Interviewer: The target is the tRNA adenosine deaminase TadA from Halobacteria: MASDESYVRRTIGLAESAVESGNTPFGSLLVVEDEIVRTAENTTLTDDDIAAHPEFKLASWAATELEPRERAACTMYTSTEPCPMCASAIVYAGLDRVVYSVSVDSLADVRSDDVIEIPCAEVVDRSDSETTVEGPVLEDEGLAVHEAYF

The starting binder is a 79-residue minibinder: SIYDLIDLIDSKGPDAEESDLLALLRYVRDHGDEADPGLMRVKIRAVREAKSDDERAYAVRSLARSATHVVPEIEAAAQ

A model of the two together, with the target as the first chain:
Amino acid sequence: MASDESYVRRTIGLAESAVESGNTPFGSLLVVEDEIVRTAENTTLTDDDIAAHPEFKLASWAATELEPRERAACTMYTSTEPCPMCASAIVYAGLDRVVYSVSVDSLADVRSDDVIEIPCAEVVDRSDSETTVEGPVLEDEGLAVHEAYF
Amino acid sequence: SIYDLIDLIDSKGPDAEESDLLALLRYVRDHGDEADPGLMRVKIRAVREAKSDDERAYAVRSLARSATHVVPEIEAAAQ
Repeated sequence: MASDESYVRRTIGLAESAVESGNTPFGSLLVVEDEIVRTAENTTLTDDDIAAHPEFKLASWAATELEPRERAACTMYTSTEPCPMCASAIVYAGLDRVVYSVSVDSLADVRSDDVIEIPCAEVVDRSDSETTVEGPVLEDEGLAVHEAYF
Repeated sequence: SIYDLIDLIDSKGPDAEESDLLALLRYVRDHGDEADPGLMRVKIRAVREAKSDDERAYAVRSLARSATHVVPEIEAAAQ
């Protein structure tokens, strides 16, 4: 069985792939019943779309492709703590868990511009959602990708 | 064709057999570039673990819907 760390490490690889594709270093994936059911990379630059965050695309995908009980058992692993836009989408999709590598605080130390310094948990806690937020996980590994990019 | 498999599975509802569902998964794996094996395995497990005929019929339809995003692209390529 894969562990939270192994899934998080996979999202760090997706973040690297996003950079290789001409985007910013963000990657995410969804797990249901020990299966990776979908992966995503940031495509905001190549799609010319501010909403094309991997977390947002996956939450939207889950809302259309997973049944309610599957979404309620779904964990999102992500290379960086979801911004408020993505955190809201995760809540609306009804996902079970979010596990992130790089905290928004650590990201802000690397790039102070374009960072909304609101923790994902703060957004989630202002809802009735049962979604849990866990992190940081493998933060040094995740942060290295941002440090190389920025 | 994969449409025939999907129609067969949907028509069987709670009577769909494991062999029918595995044939669909193998077809998508062999012919679809965008197949989601993990998603298909989750949907197939839901069918296997269903505790009533109604639950199984719902799970089979969910599996079929999840597979259809690949089928149109496969059929278009075969023309």

Where do they meet?

Designer: Binder helices 3 and 4 face a largely acidic surface: target E33, E35, E65, E67 and E70, alongside hydrophobic V32, V37 and W61. All structures and outcomes here are computed, not measured. Each design edits the best binder so far, the baseline.

Interviewer: How does G38->N/K43->H/R45->Y/S66->H alter the interaction?

Designer: The predicted interaction is diminished, with no reliable pose. In the baseline, K43 forms a salt bridge with target E70, and R45 with target E33 and E35. Losing those positive charges may matter, but the edits cannot be separated.

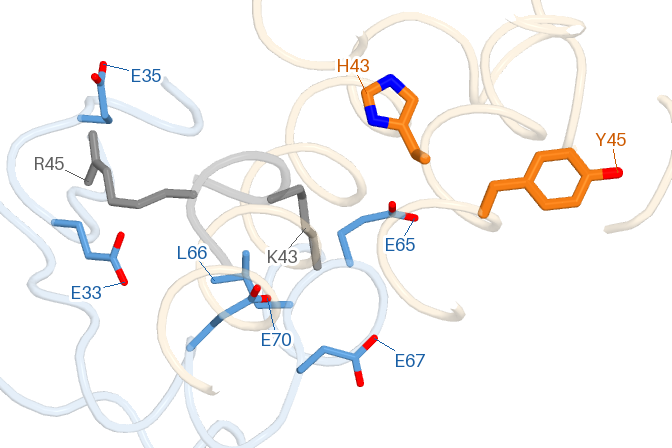
R45->Y and K43->H overlaid on the baseline pose near target E33, E35 and E70, with old side chains gray, new ones orange and target residues blue. These views use one predicted model apiece and draw its polar contacts as dashes; the text counts only contacts that most of the models share.

Interviewer: What is the effect of Y58->H?

Designer: Neutral: predicted binding is about unchanged. On helix 4, histidine rests against target E67 and hydrogen-bonds to it as tyrosine does, so either polar ring seems to serve. The baseline keeps tyrosine.

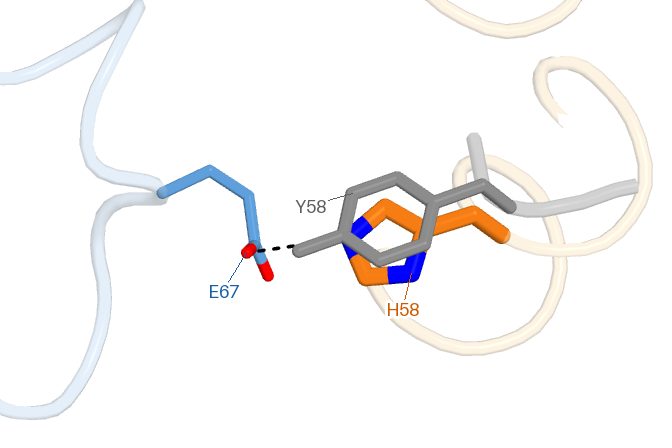
Y58->H beside target E67.

Interviewer: Does V42->H/K43->Y/R45->H/S66->Y make the binder stickier?

Designer: No, it is predicted to be less sticky, and its placement is uncertain. Baseline V42 nestles against target V32 and E35. Rings may crowd that spot, and the K43 and R45 charges disappear too.

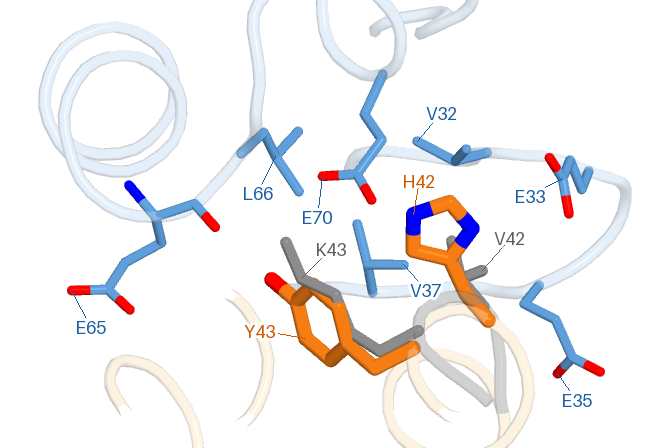
V42->H and K43->Y overlaid on the baseline pose near target V32, E35 and E70.

Interviewer: Does L21->M bind more or less avidly than the baseline?

Designer: Less avidly, in the prediction, with no trustworthy pose. L21, on helix 2, has no steady contact with the target, so the contacts don't explain this.

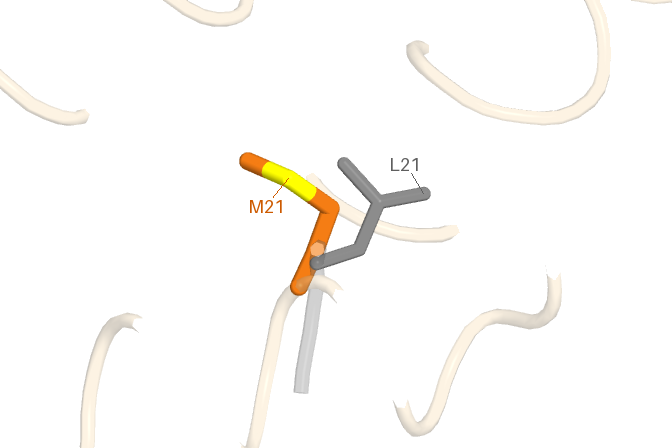
L21->M overlaid on the baseline pose, with no target residue close enough to draw.

Interviewer: Is binding better with R41->A/R45->Q/Y58->N/R65->I?

Designer: No, it is predicted to be worse, without a convincing complex. The arginines pair with target E33, E35 and E67 in the baseline. Removing them together, along with the Y58 ring, plausibly leaves too little to hold this acidic surface.

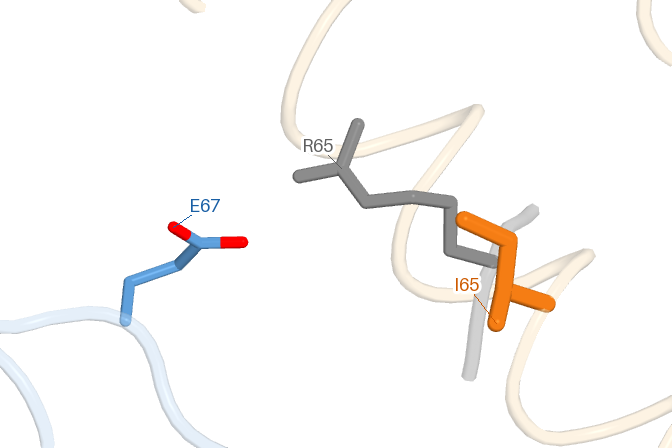
R65->I overlaid on the baseline pose beside target E67.

Interviewer: Is complex formation favoured or disfavoured by D36->H?

Designer: Disfavoured, as modelled, and the pose becomes doubtful. D36, on helix 3, forms a salt bridge with target R38. Histidine lacks the negative charge, which this baseline may depend on.

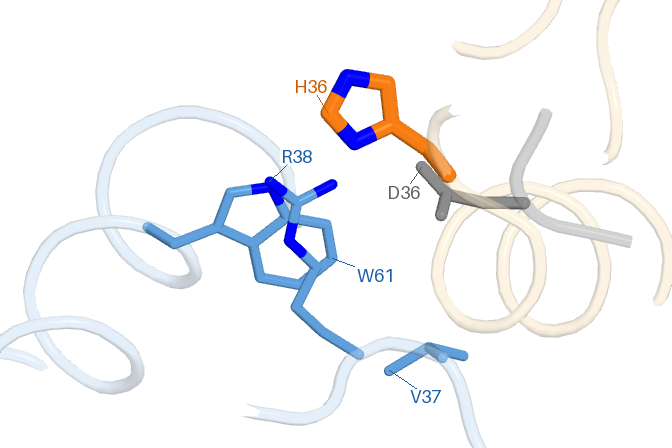
D36->H overlaid on the baseline pose near target V37, R38 and W61.

Interviewer: How does L39->W change the interaction?

Designer: It is predicted to weaken, with no dependable binding arrangement. L39, on helix 3, lies against target V37 and W61. Tryptophan is also hydrophobic, but its double ring may be too large there.

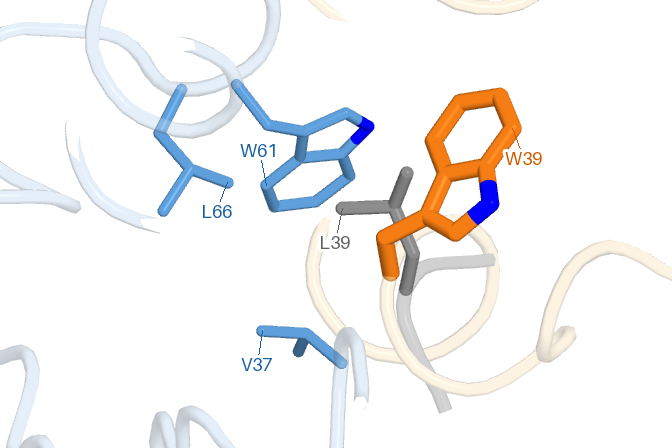
L39->W near target V37, W61 and L66.

Interviewer: How would you characterise R41->K?

Designer: As neutral for predicted binding. Lysine still leans on target E35 but loses arginine's salt bridge with it, suggesting that this bridge is dispensable on its own. The baseline keeps arginine.

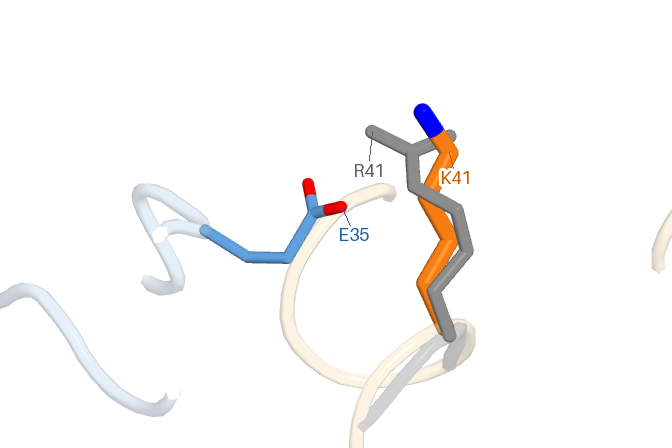
R41->K beside target E35.

Interviewer: Is the binder stickier with L39->I?

Designer: No, less sticky by prediction, and it cannot be placed with confidence. Isoleucine matches leucine's size but branches nearer the backbone, so shape probably matters against target V37 and W61.

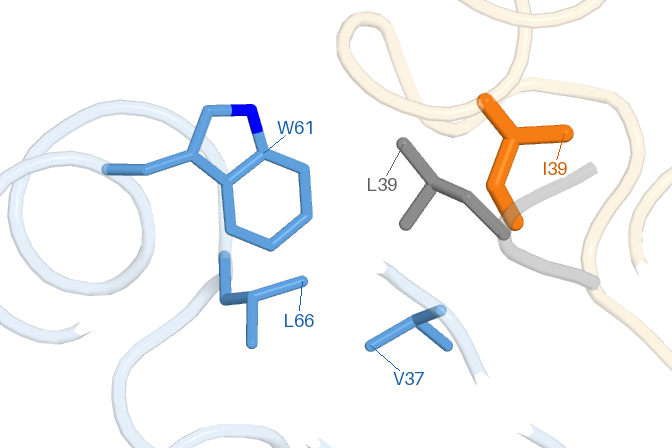
L39->I near target V37, W61 and L66.

Interviewer: Would P72->A bind more or less avidly?

Designer: Far more avidly, the prediction says, and it becomes the baseline. Neither residue makes steady contact with the target, but the interface shifts. Binder E34 gains a salt bridge with target R10, and binder A35 settles against target I36 and V37. D36 loses its bridge to target R38, and R45 its hydrogen bond to the target E33 backbone. Proline cannot donate a backbone hydrogen bond, so alanine may let helix 4 form more regularly and the binder seat differently.

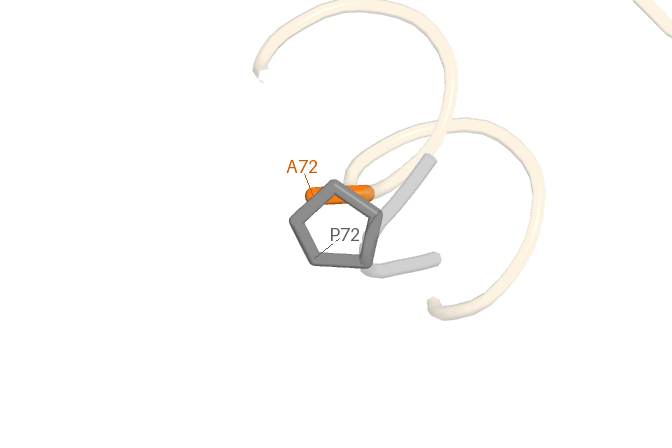
P72->A with the old binder overlaid on the new pose and no target residue close enough to draw.

Interviewer: Does the binder do better with P37->A/E49->R/Y58->H/R65->K?

Designer: Yes, predicted binding is better, and all these edits enter the baseline. R49 forms a salt bridge with target E33, where glutamate offered a like charge and no steady contact. K65 hydrogen-bonds to the backbone of target T64, whereas arginine now only grazed target E67. H58 preserves the contact with E67, A37 stays off the interface, and R45 shifts its packing from target E33 to E35. No single edit can be credited.

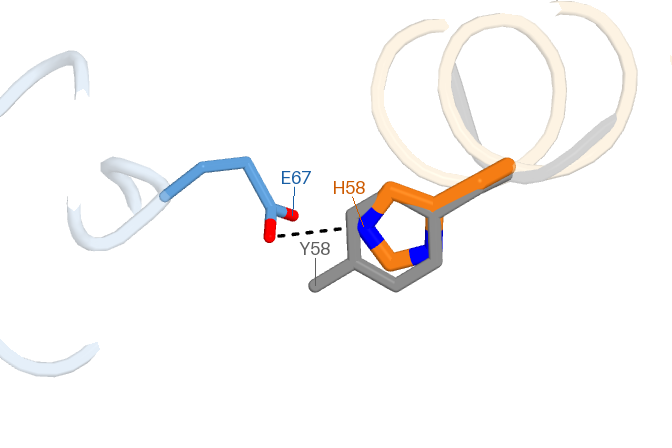
Y58->H beside target E67.

Interviewer: Does L22->Q/D36->H/R49->E/S66->A favour the complex?

Designer: It is neither favoured nor disfavoured in the prediction, so the baseline stays. The bridge from R49 to target E33 goes, while R45 leans back onto E33, so that bridge looks optional. Position 22 remains out of contact and position 66 still just brushes target E65. D36->H may be tolerated now because D36 no longer pairs with target R38.

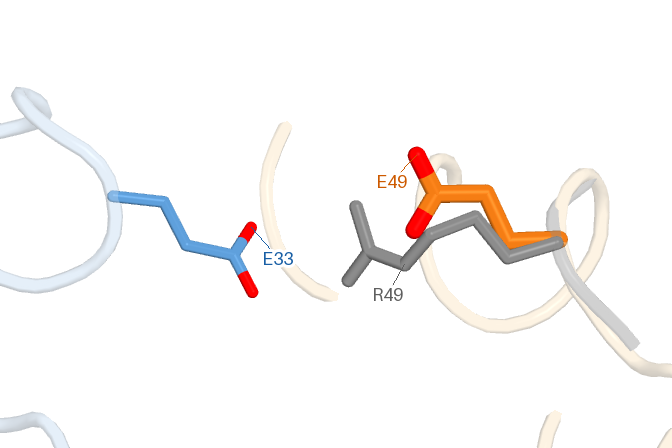
R49->E near target E33.

Interviewer: What does V42->K/K43->V/H58->W/S62->K do to the interaction?

Designer: It is predicted to be greatly diminished, leaving no credible pose. Baseline V42 fits among target V32, E33, E35 and E70, K43 pairs with E70, and H58 and S62 hydrogen-bond to E67. Adding lysines elsewhere does not make up for disturbing these, which suggests that placement matters more than charge alone.

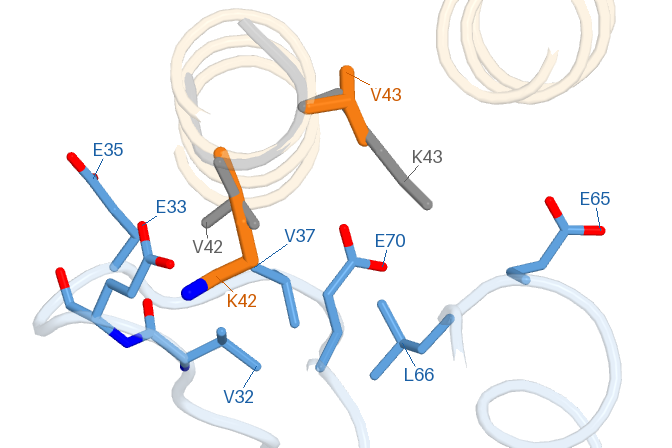
V42->K and K43->V overlaid on the baseline pose near target V32, E35 and E70.

Interviewer: And the effect of G38->A/K43->E/S62->A/K65->F?

Designer: Strongly unfavourable for predicted binding, with the pose unresolved. K43->E puts a negative charge beside target E70, and the side chains that hydrogen-bond to target E67 and T64 from positions 62 and 65 turn nonpolar. Alanine also adds bulk where G38 skims the target's strand. Any of these could contribute.

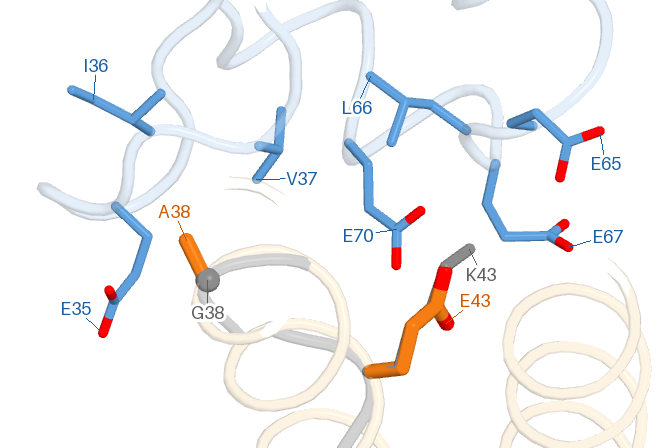
K43->E and G38->A overlaid on the baseline pose near target E35, V37 and E70.

Interviewer: Does R45->Q make it stickier?

Designer: No, it is expected to be about equally sticky. Arginine's salt bridges with target E33 and E35 vanish, and glutamine only brushes E33. Neighbouring R41 and R49 may cover those glutamates well enough. R45 stays in the baseline.

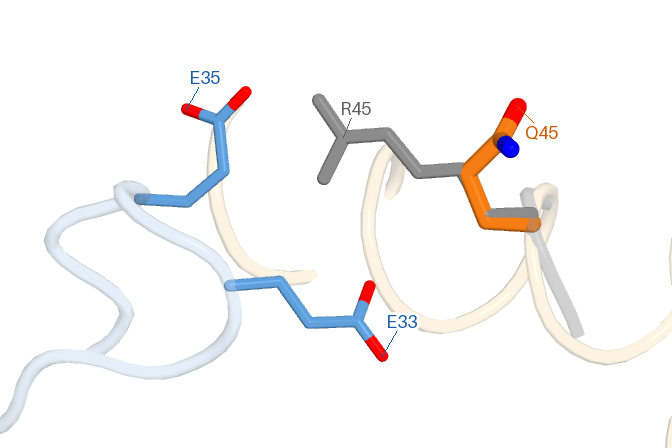
R45->Q near target E33 and E35.

Interviewer: Is K43->P/R49->H/K65->Q/E73->K more or less avid?

Designer: Much less avid, as computed, with no settled pose. Proline may distort helix 3, besides removing K43's links to target E70 and the E65 backbone. Baseline E73 pairs with target R38, which lysine would tend to repel. With R49 and K65 also replaced, the cause is not isolated.

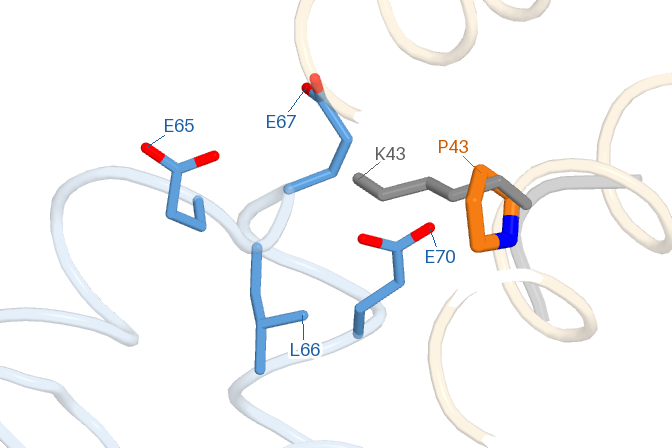
K43->P overlaid on the baseline pose near target E65 and E70.

Interviewer: Is binding better with H31->N/L39->F/K65->R/H69->K?

Designer: No, it is predicted to be about the same, so the baseline stands. F39 keeps leucine's contacts with target V37 and W61 and also reaches E65 and L66. K69 trades histidine's hydrogen bond with target E65 for a salt bridge, and position 31 stays clear of the target. However, binder R65 loses the hydrogen bond to target T64, K43 loses its bond to the target E65 backbone, and H58 no longer rests against target E67. Gains and losses may cancel.

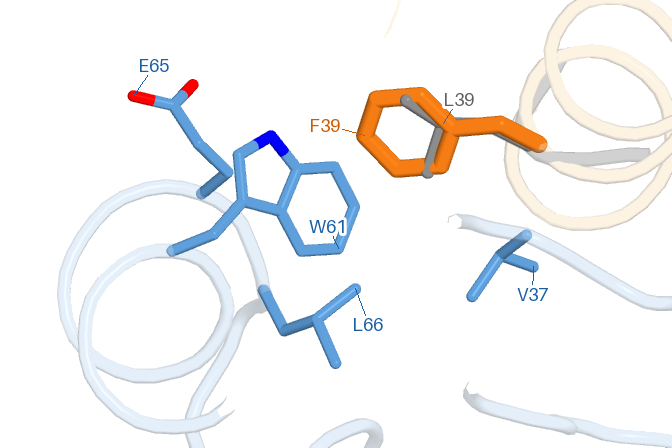
L39->F near target V37, W61, E65 and L66.

Interviewer: Which design is best overall?

Designer: The one carrying P37->A/E49->R/Y58->H/R65->K/P72->A, predicted to bind far better than the start, with a confidently modelled interface: SIYDLIDLIDSKGPDAEESDLLALLRYVRDHGDEADAGLMRVKIRAVRRAKSDDERAHAVRSLAKSATHVVAEIEAAAQ

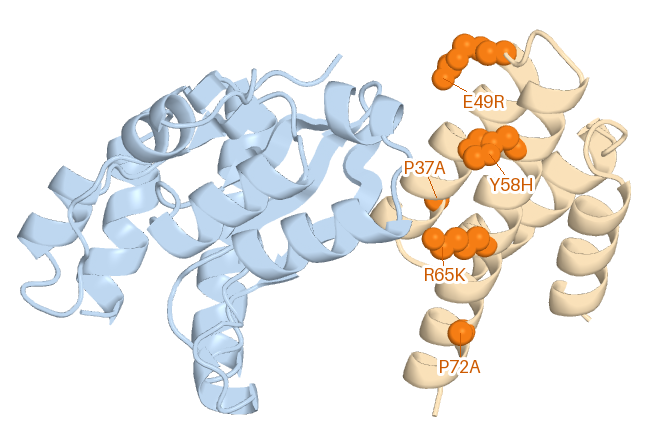
The final complex, with the target pale blue, the binder pale orange and side chains differing from the start as orange spheres.

Interviewer: What does this target want from a binder?

Designer: The predictions favour a well-fitted hydrophobic centre on helix 3: A35 against target I36 and V37, L39 against V37 and W61, and V42 against V32. At position 39, phenylalanine is tolerated alongside other edits, while tryptophan and isoleucine each fare worse.

Around that centre, they favour charges matched to their partners: K43 for target E70, E34 for target R10 and E73 for target R38. Every design replacing K43 fares worse, though none changes it alone. R41, R45 and R49 face target E33 and E35, where individual salt bridges appear dispensable.

On helix 4, they favour hydrogen-bonding side chains: histidine or tyrosine at 58 and serine at 62 for target E67, K65 for the target T64 backbone, and H69 for target E65. Avoid stripping several of these polar contacts at once, and prefer leucine to methionine at 21. Above all, the predictions favour alanine over proline at 72, a large gain from a residue with no steady target contact of its own.